Q: How does a binder grip a site that mixes exposed backbone, charged side chains and a patch of leucines?

A: It has to pair polar groups while covering the hydrocarbon beside them. The target is a response regulator transcription factor from Actinomycetes, possibly a single domain of it, and the binder is a nanobody. Every structure and outcome here is computed, not measured.

Q: These are the sequences, numbered sequentially rather than by an antibody scheme.

Target: MSSREELTDRELSILRALQGPATQREIGAALFLSINTVKAYNKSLYRKLGVASRHDAVTAARELGLI

Starting nanobody: QVQLVESGGGLVQAGGSLRLSCAVSGRTFRRISVGWFRQAPGKEREFVAGIGILPGRTYVADSAKGRFTISRDNAKNSVYLQMDSLKPEDTALYYCAADTGINLRVSTRESDYNYWGQGTQVTVSS

This is the structural model for those sequences.
Amino acid sequence: MSSREELTDRELSILRALQGPATQREIGAALFLSINTVKAYNKSLYRKLGVASRHDAVTAARELGLI
Amino acid sequence: QVQLVESGGGLVQAGGSLRLSCAVSGRTFRRISVGWFRQAPGKEREFVAGIGILPGRTYVADSAKGRFTISRDNAKNSVYLQMDSLKPEDTALYYCAADTGINLRVSTRESDYNYWGQGTQVTVSS
């Protein structure tokens, strides 16, 4: 079924942070989120992008001009 | 700013095949989702097939499922609609259209496509 799906602003914030060397815990600290919340956002953005790794998420996002 | 040019239409007997091409220029092709729409005389334009910006993101309308296949070639900035087992009911003007919004899936809604080609005629005789 056709639909429209985009990353939320929070998912984009997490994705931008994934470009650098920060761990999930460090990303949470910088964004005032728990580590479990960061993991949930990662799961959501990976599903939306159709990827299974941080490297592939960042690669896909750069190719699409999201970051 | 984005231009689309369709080609490959023509006259074919029922049961035959055609491959339509949509050449896209003007902006970064890999960030563009492309849809094929068709309009028969006296009917509203309808979605046929679309291909998204992420790998494996394709969608084919029920009327064409199993008969039409959509693909893209990023090196040639082109999208293809392979139409097999053609029927007289497939007779229509076929348009390719671009959705330059970042949609991680594929839209069937005409209003989500912001650039349009001029169309290529497909005529299927019985």

Where do they meet?

A: The binder's CDR3 lies along the target's N-terminal loop and reaches Lys48, Leu49 and Leu66. CDR2 contacts target Leu49, Leu64 and the N-terminus, while CDR1 meets Glu63 and Leu64. All mutations are in the binder, and each variant is compared with the working design, the best so far.

Q: Take Leu54Ile with Leu104Phe. In CDR2, Leu54 touches target Leu49 and Leu64. In CDR3, Leu104 bonds backbone to backbone with target Glu5 and contacts Glu5, Glu6, Leu7, Lys48 and Leu49. What happens?

A: Predicted affinity is higher, and this becomes the working design. Ile54 retains only Leu49, while Phe104 keeps the old contacts and adds target Leu66, though hydrogen bonds to target Ser3 are lost. The ring may fill the leucine patch better, but neither mutation can be credited alone.

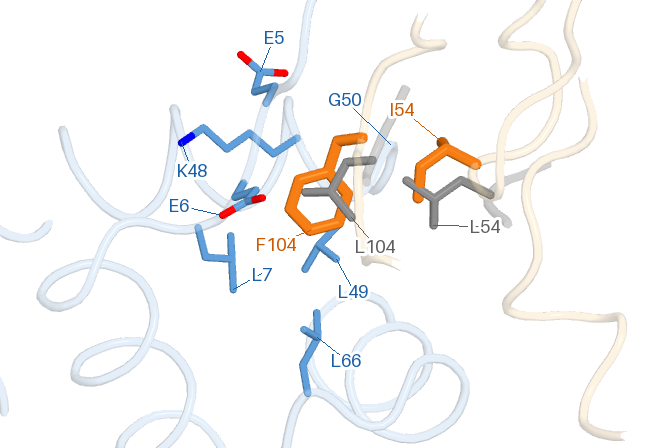
Leu54Ile and Leu104Phe near target Leu7, Leu49 and Leu66, with old side chains gray, new ones orange and target residues blue. In every panel, a dashed line is a polar contact in that particular model; the text follows the consensus of the predictions, so the two can differ.

Q: What about Ile53Pro with Ile54Leu, where the isoleucines rest against target Leu64 and Leu49, respectively?

A: Predicted binding is far weaker, with no reliable placement of the binder. Leucine already served at 54 in the starting design, so suspicion falls on proline, which may distort CDR2.

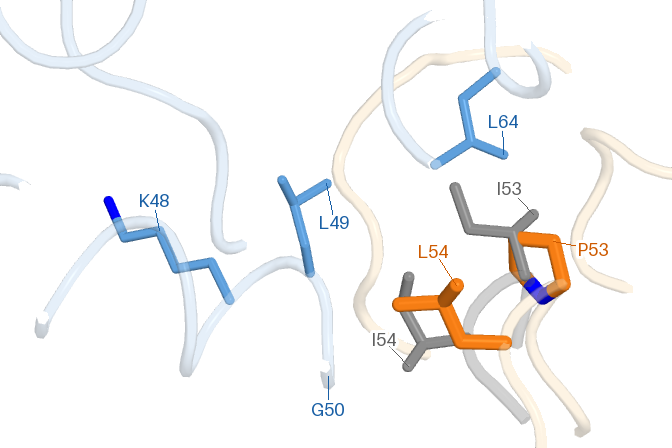
Ile53Pro and Ile54Leu, overlaid on the earlier pose, near target Leu49 and Leu64.

Q: In CDR3, Ile102 touches target Leu66, and Asn103 lies against target Arg4 and hydrogen-bonds to the Glu5 backbone. How do Ile102Val and Asn103Ser fare?

A: The pair is predicted to be severely damaging, and the complex becomes uncertain. Both side chains shorten, so either could fall short of its partner.

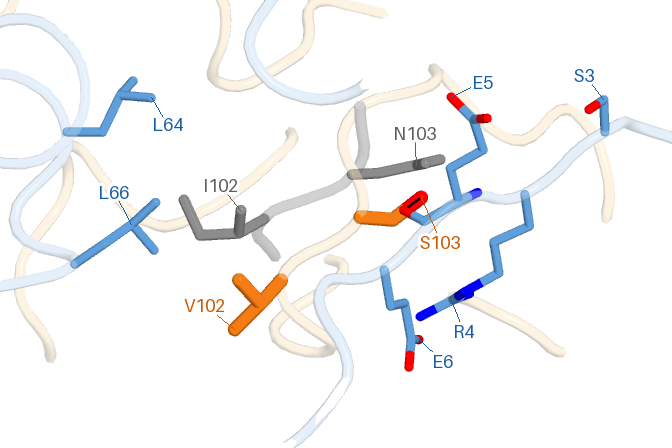
Ile102Val and Asn103Ser beside target Arg4, Glu5 and Leu66.

Q: Suppose Asn103Ser comes with Phe104Leu, changing both residues that bond to the target's Glu5 backbone?

A: Predicted affinity is much lower, and no dependable arrangement emerges. Serine at 103 is common to this variant and the previous one, hinting that asparagine's amide matters.

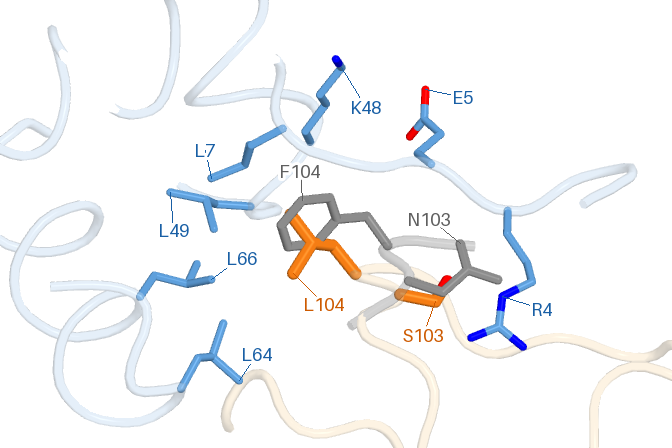
Asn103Ser and Phe104Leu near target Arg4, Glu5 and Leu49.

Q: Gly101 in CDR3 only grazes target Arg4. What does Gly101Lys do?

A: It is predicted to be advantageous and joins the working design. Lys101 makes a backbone hydrogen bond with Arg4. Binder Thr108 gains contact with target Ser2, while Tyr59 loses Met1 and Ser2. Replacing flexible glycine may steady the loop, and a positive charge could suit the target's nearby glutamates.

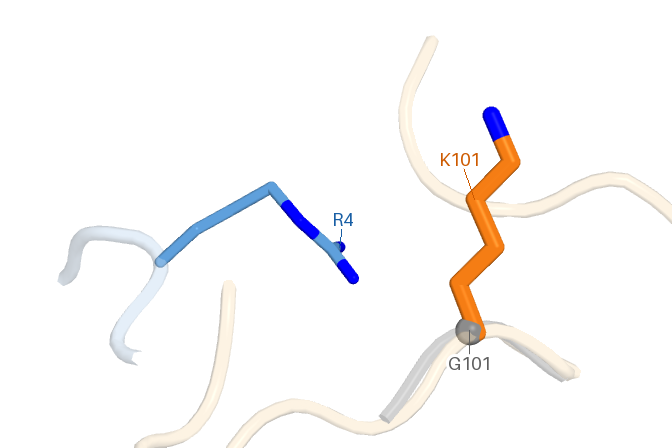
Gly101Lys beside target Arg4.

Q: And Phe104Val with Asp112Tyr? Phe104 covers the target's leucine patch, and Asp112 in CDR3 forms a salt bridge with target Arg4.

A: Predicted binding is much weaker, without a trustworthy pose. Valine may be too short for the patch, and tyrosine cannot supply the negative charge; their shares cannot be separated.

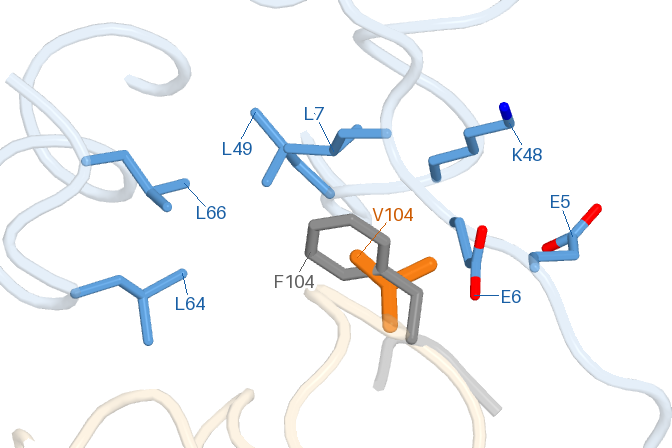
Phe104Val near target Leu7, Leu49 and Leu66.

Q: Consider Ile53Val with Ser107Ala. Ile53 touches target Leu64, and Ser107 in CDR3 has a backbone hydrogen bond with target Ser2.

A: Predicted affinity is higher, so both enter the working design. Val53 still reaches Leu64, whereas Ala107 only brushes Ser2, Ser3 and Arg4. Binder Ile102 gains Leu64 but loses a backbone bond with Arg4, and Asn103 regains its bond to the Ser3 backbone. The smaller side chains may together let the loops settle closer.

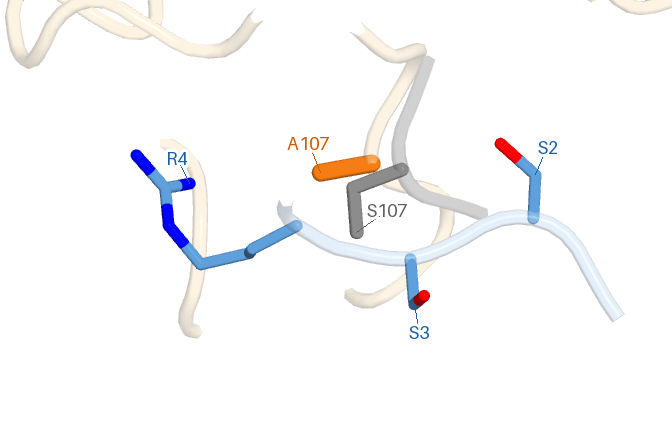
Ser107Ala beside target Ser2, Ser3 and Arg4.

Q: With Asn103 now bonding to the backbone of target Ser3 and Glu5, and Phe104 still on the leucines, what do Asn103Ser and Phe104Leu do?

A: Again they are predicted to be highly damaging, leaving the binder's position unresolved. Serine probably cannot span the same backbone groups.

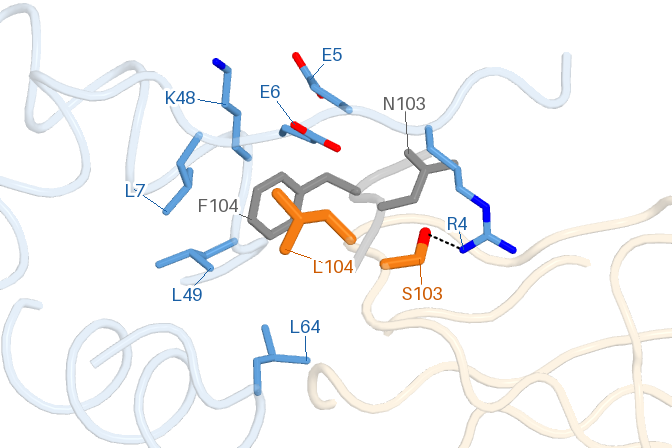
Asn103Ser and Phe104Leu near target Arg4, Glu5 and Leu7.

Q: What of Ala107Ser with Arg109Phe? Ala107 skims the target's N-terminal loop, and Arg109, also in CDR3, has no stable target contact.

A: Predicted binding is weaker, so neither is kept. Ser107 grazes target Ser2 and Ser3, and Phe109 hardly reaches Ser2. The ring may be left exposed with little to pack against.

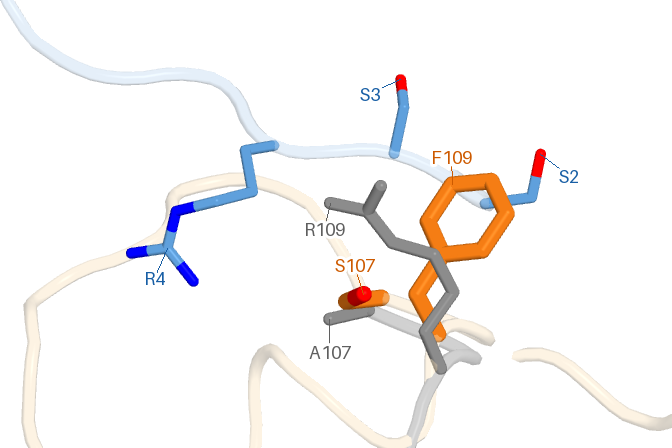
Ala107Ser and Arg109Phe near target Ser2, Ser3 and Arg4.

Q: Thr28 in CDR1 makes no lasting target contact. How does Thr28Asp fare?

A: Predicted affinity is essentially unchanged, and the working design stands. Asp28 also stays clear. Binder Arg30 loses a salt bridge with target Glu63, while Thr108 gains a hydrogen bond to the target's Ser2 backbone, perhaps offsetting it.

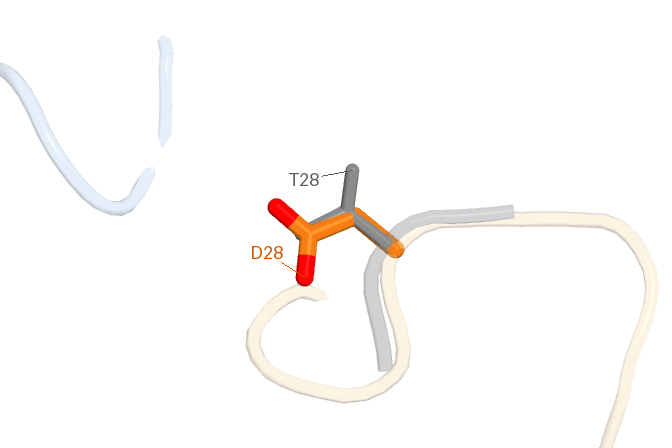
Thr28Asp, with no target residue close enough to draw.

Q: And Thr28Asp with Arg109Phe, both at positions that stay off the target?

A: Predicted affinity is lower. Neither new residue makes steady contact, yet binder Arg30 and Arg105 lose salt bridges with target Glu63 and Glu5. Since Thr28Asp alone is neutral, Arg109Phe is the likelier cause, perhaps acting through loop shape or charge.

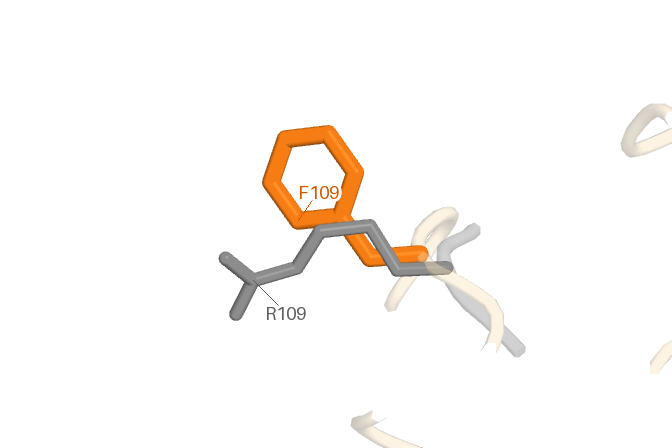
Arg109Phe, with no target residue within drawing range.

Q: Ser33 in CDR1 and Asn114 in CDR3 also lack steady contacts. What comes of Ser33Ala with Asn114Asp?

A: They are predicted to be tolerated, with no real gain, and are not carried forward. Neither engages the target, which probably explains the indifference.

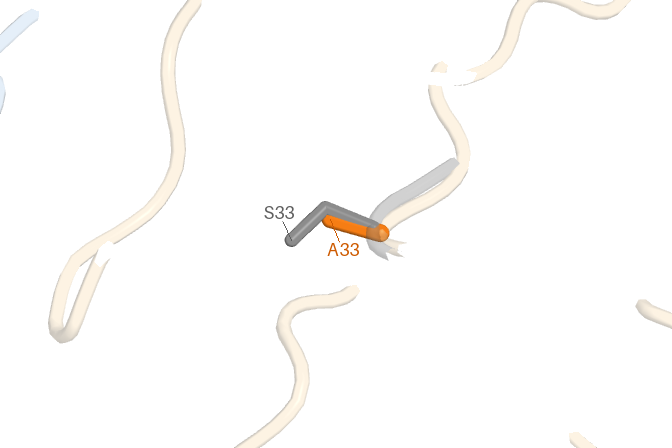
Ser33Ala, with no target residue near enough to show.

Q: How about Ile54Trp with Ala107Glu, where Ile54 rests on target Leu49 and Ala107 skims Ser2 through Arg4?

A: Predicted binding is far weaker, and no convincing complex forms. Tryptophan may crowd the target's helices, or glutamate may fit poorly beside its N-terminal loop.

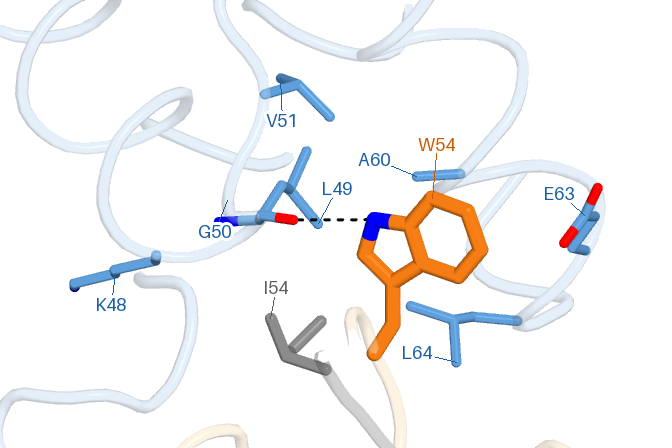
Ile54Trp near target Leu49, Ala60 and Leu64.

Q: Asn103 bonds to the target's Ser3 and Glu5 backbone, while Thr108 just brushes Ser2. What do Asn103Asp and Thr108Gly give?

A: Predicted affinity is much lower. Asp103 keeps Arg4 and the Glu5 bond but loses Ser3, and Gly108 grazes Met1 and Ser2. An earlier variant improves despite losing that Ser3 bond, so the contacts explain little. Aspartate's inability to donate a side-chain hydrogen bond, or glycine's flexibility, may contribute.

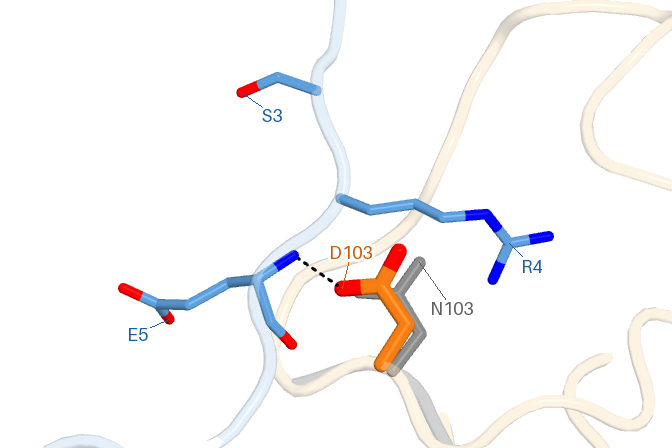
Asn103Asp beside target Ser3, Arg4 and Glu5.

Q: What does Phe104Leu do alone, given that the ring reaches target Leu7, Leu49 and Leu66?

A: It is predicted to be tolerated, leaving things about level, and Phe104 stays. Leu104 keeps every contact except Leu66, while binder Arg105 loses its salt bridge with target Glu5. Either large hydrophobic residue apparently serves, which points to Asn103Ser as the damaging half of their pairing.

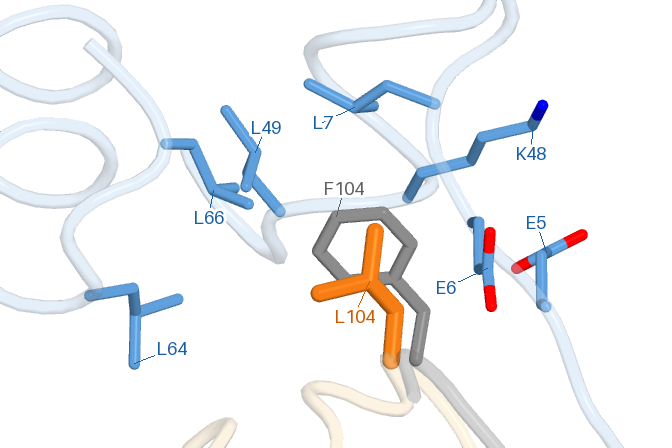
Phe104Leu near target Leu7, Leu49 and Leu66.

Q: And Phe104Leu with Ile54Trp, changing two residues that touch target Leu49?

A: Predicted binding is much weaker. Trp54 leaves Leu49 for target Ala60 and Leu64, Leu104 again misses Leu66, and binder Ile102 loses Leu64 and Leu66. With Phe104Leu neutral alone, tryptophan's bulk is the likely cause, apparently displacing CDR3 from the patch.

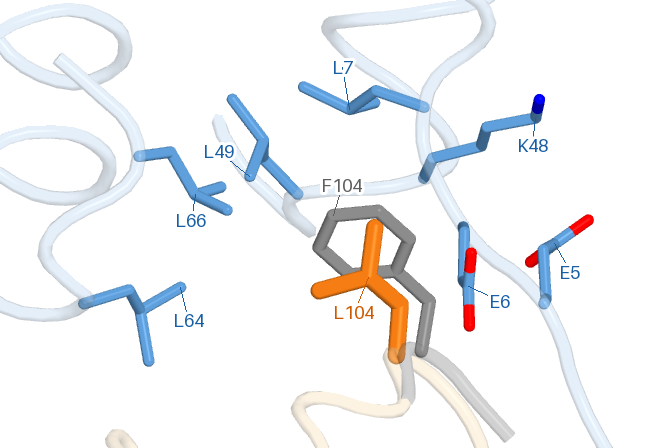
Phe104Leu near target Leu49, Leu64 and Leu66.

Q: In CDR3, Arg105 and Asp112 form salt bridges with target Glu5 and Arg4, respectively. What about Arg105Thr with Asp112Leu?

A: The pair is predicted to be strongly damaging. Thr105 touches Glu5 and bonds to the Ser3 backbone, and Leu112 contacts Ser3 and Arg4, with a backbone bond to the latter. But both salt bridges vanish, Asn103 loses its Ser3 bond, and binder Lys101 sits close to the like-charged Arg4. The new contacts probably cannot replace the charge pairing.

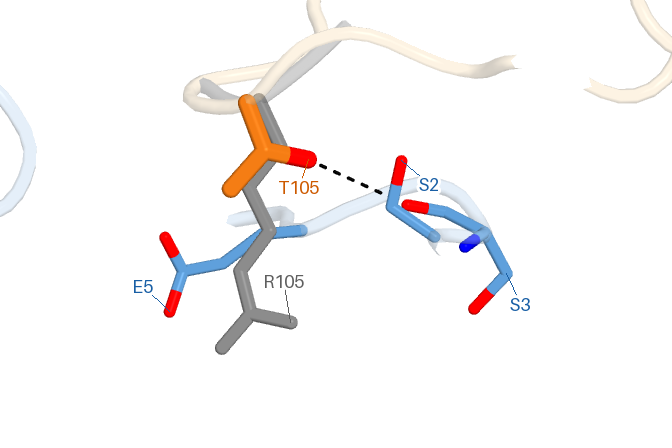
Arg105Thr beside target Ser2, Ser3 and Glu5.

Q: Which design is best overall?

A: The one carrying Ile53Val, Leu54Ile, Gly101Lys, Leu104Phe and Ser107Ala. Its predicted binding is far stronger than the start's, and its interface is confidently modelled.

Final nanobody: QVQLVESGGGLVQAGGSLRLSCAVSGRTFRRISVGWFRQAPGKEREFVAGIGVIPGRTYVADSAKGRFTISRDNAKNSVYLQMDSLKPEDTALYYCAADTKINFRVATRESDYNYWGQGTQVTVSS

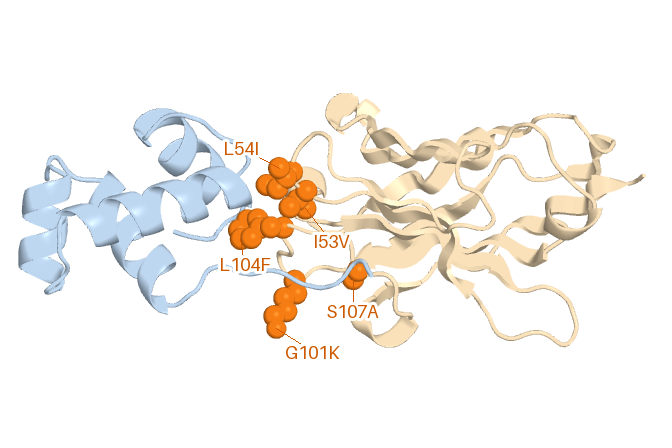
The final complex, with the target pale blue, the binder pale orange and side chains that differ from the start as orange spheres.

Q: What does this target want from a binder?

A: The predictions favor a CDR3 that pairs with the target's N-terminal backbone, using asparagine at 103 and the main chain at 104. They favor phenylalanine or leucine at 104 over the leucine patch, flanked by moderate aliphatic residues: binder Val53 on target Leu64, Ile54 on Leu49, and Ile102 on Leu64 and Leu66.

Complementary charges surround this core in the final model. Binder Asp99 and Asp112 pair with target Arg4, Lys101 with Glu6, Arg105 with Glu5, and Arg30 with Glu63.

The predictions argue most clearly against serine at 103 and tryptophan at 54, and probably against phenylalanine at 109. On evidence from paired mutations only, they also discourage proline at 53, valine at 104, aspartate at 103, glutamate at 107 and removing the charges at 105 and 112.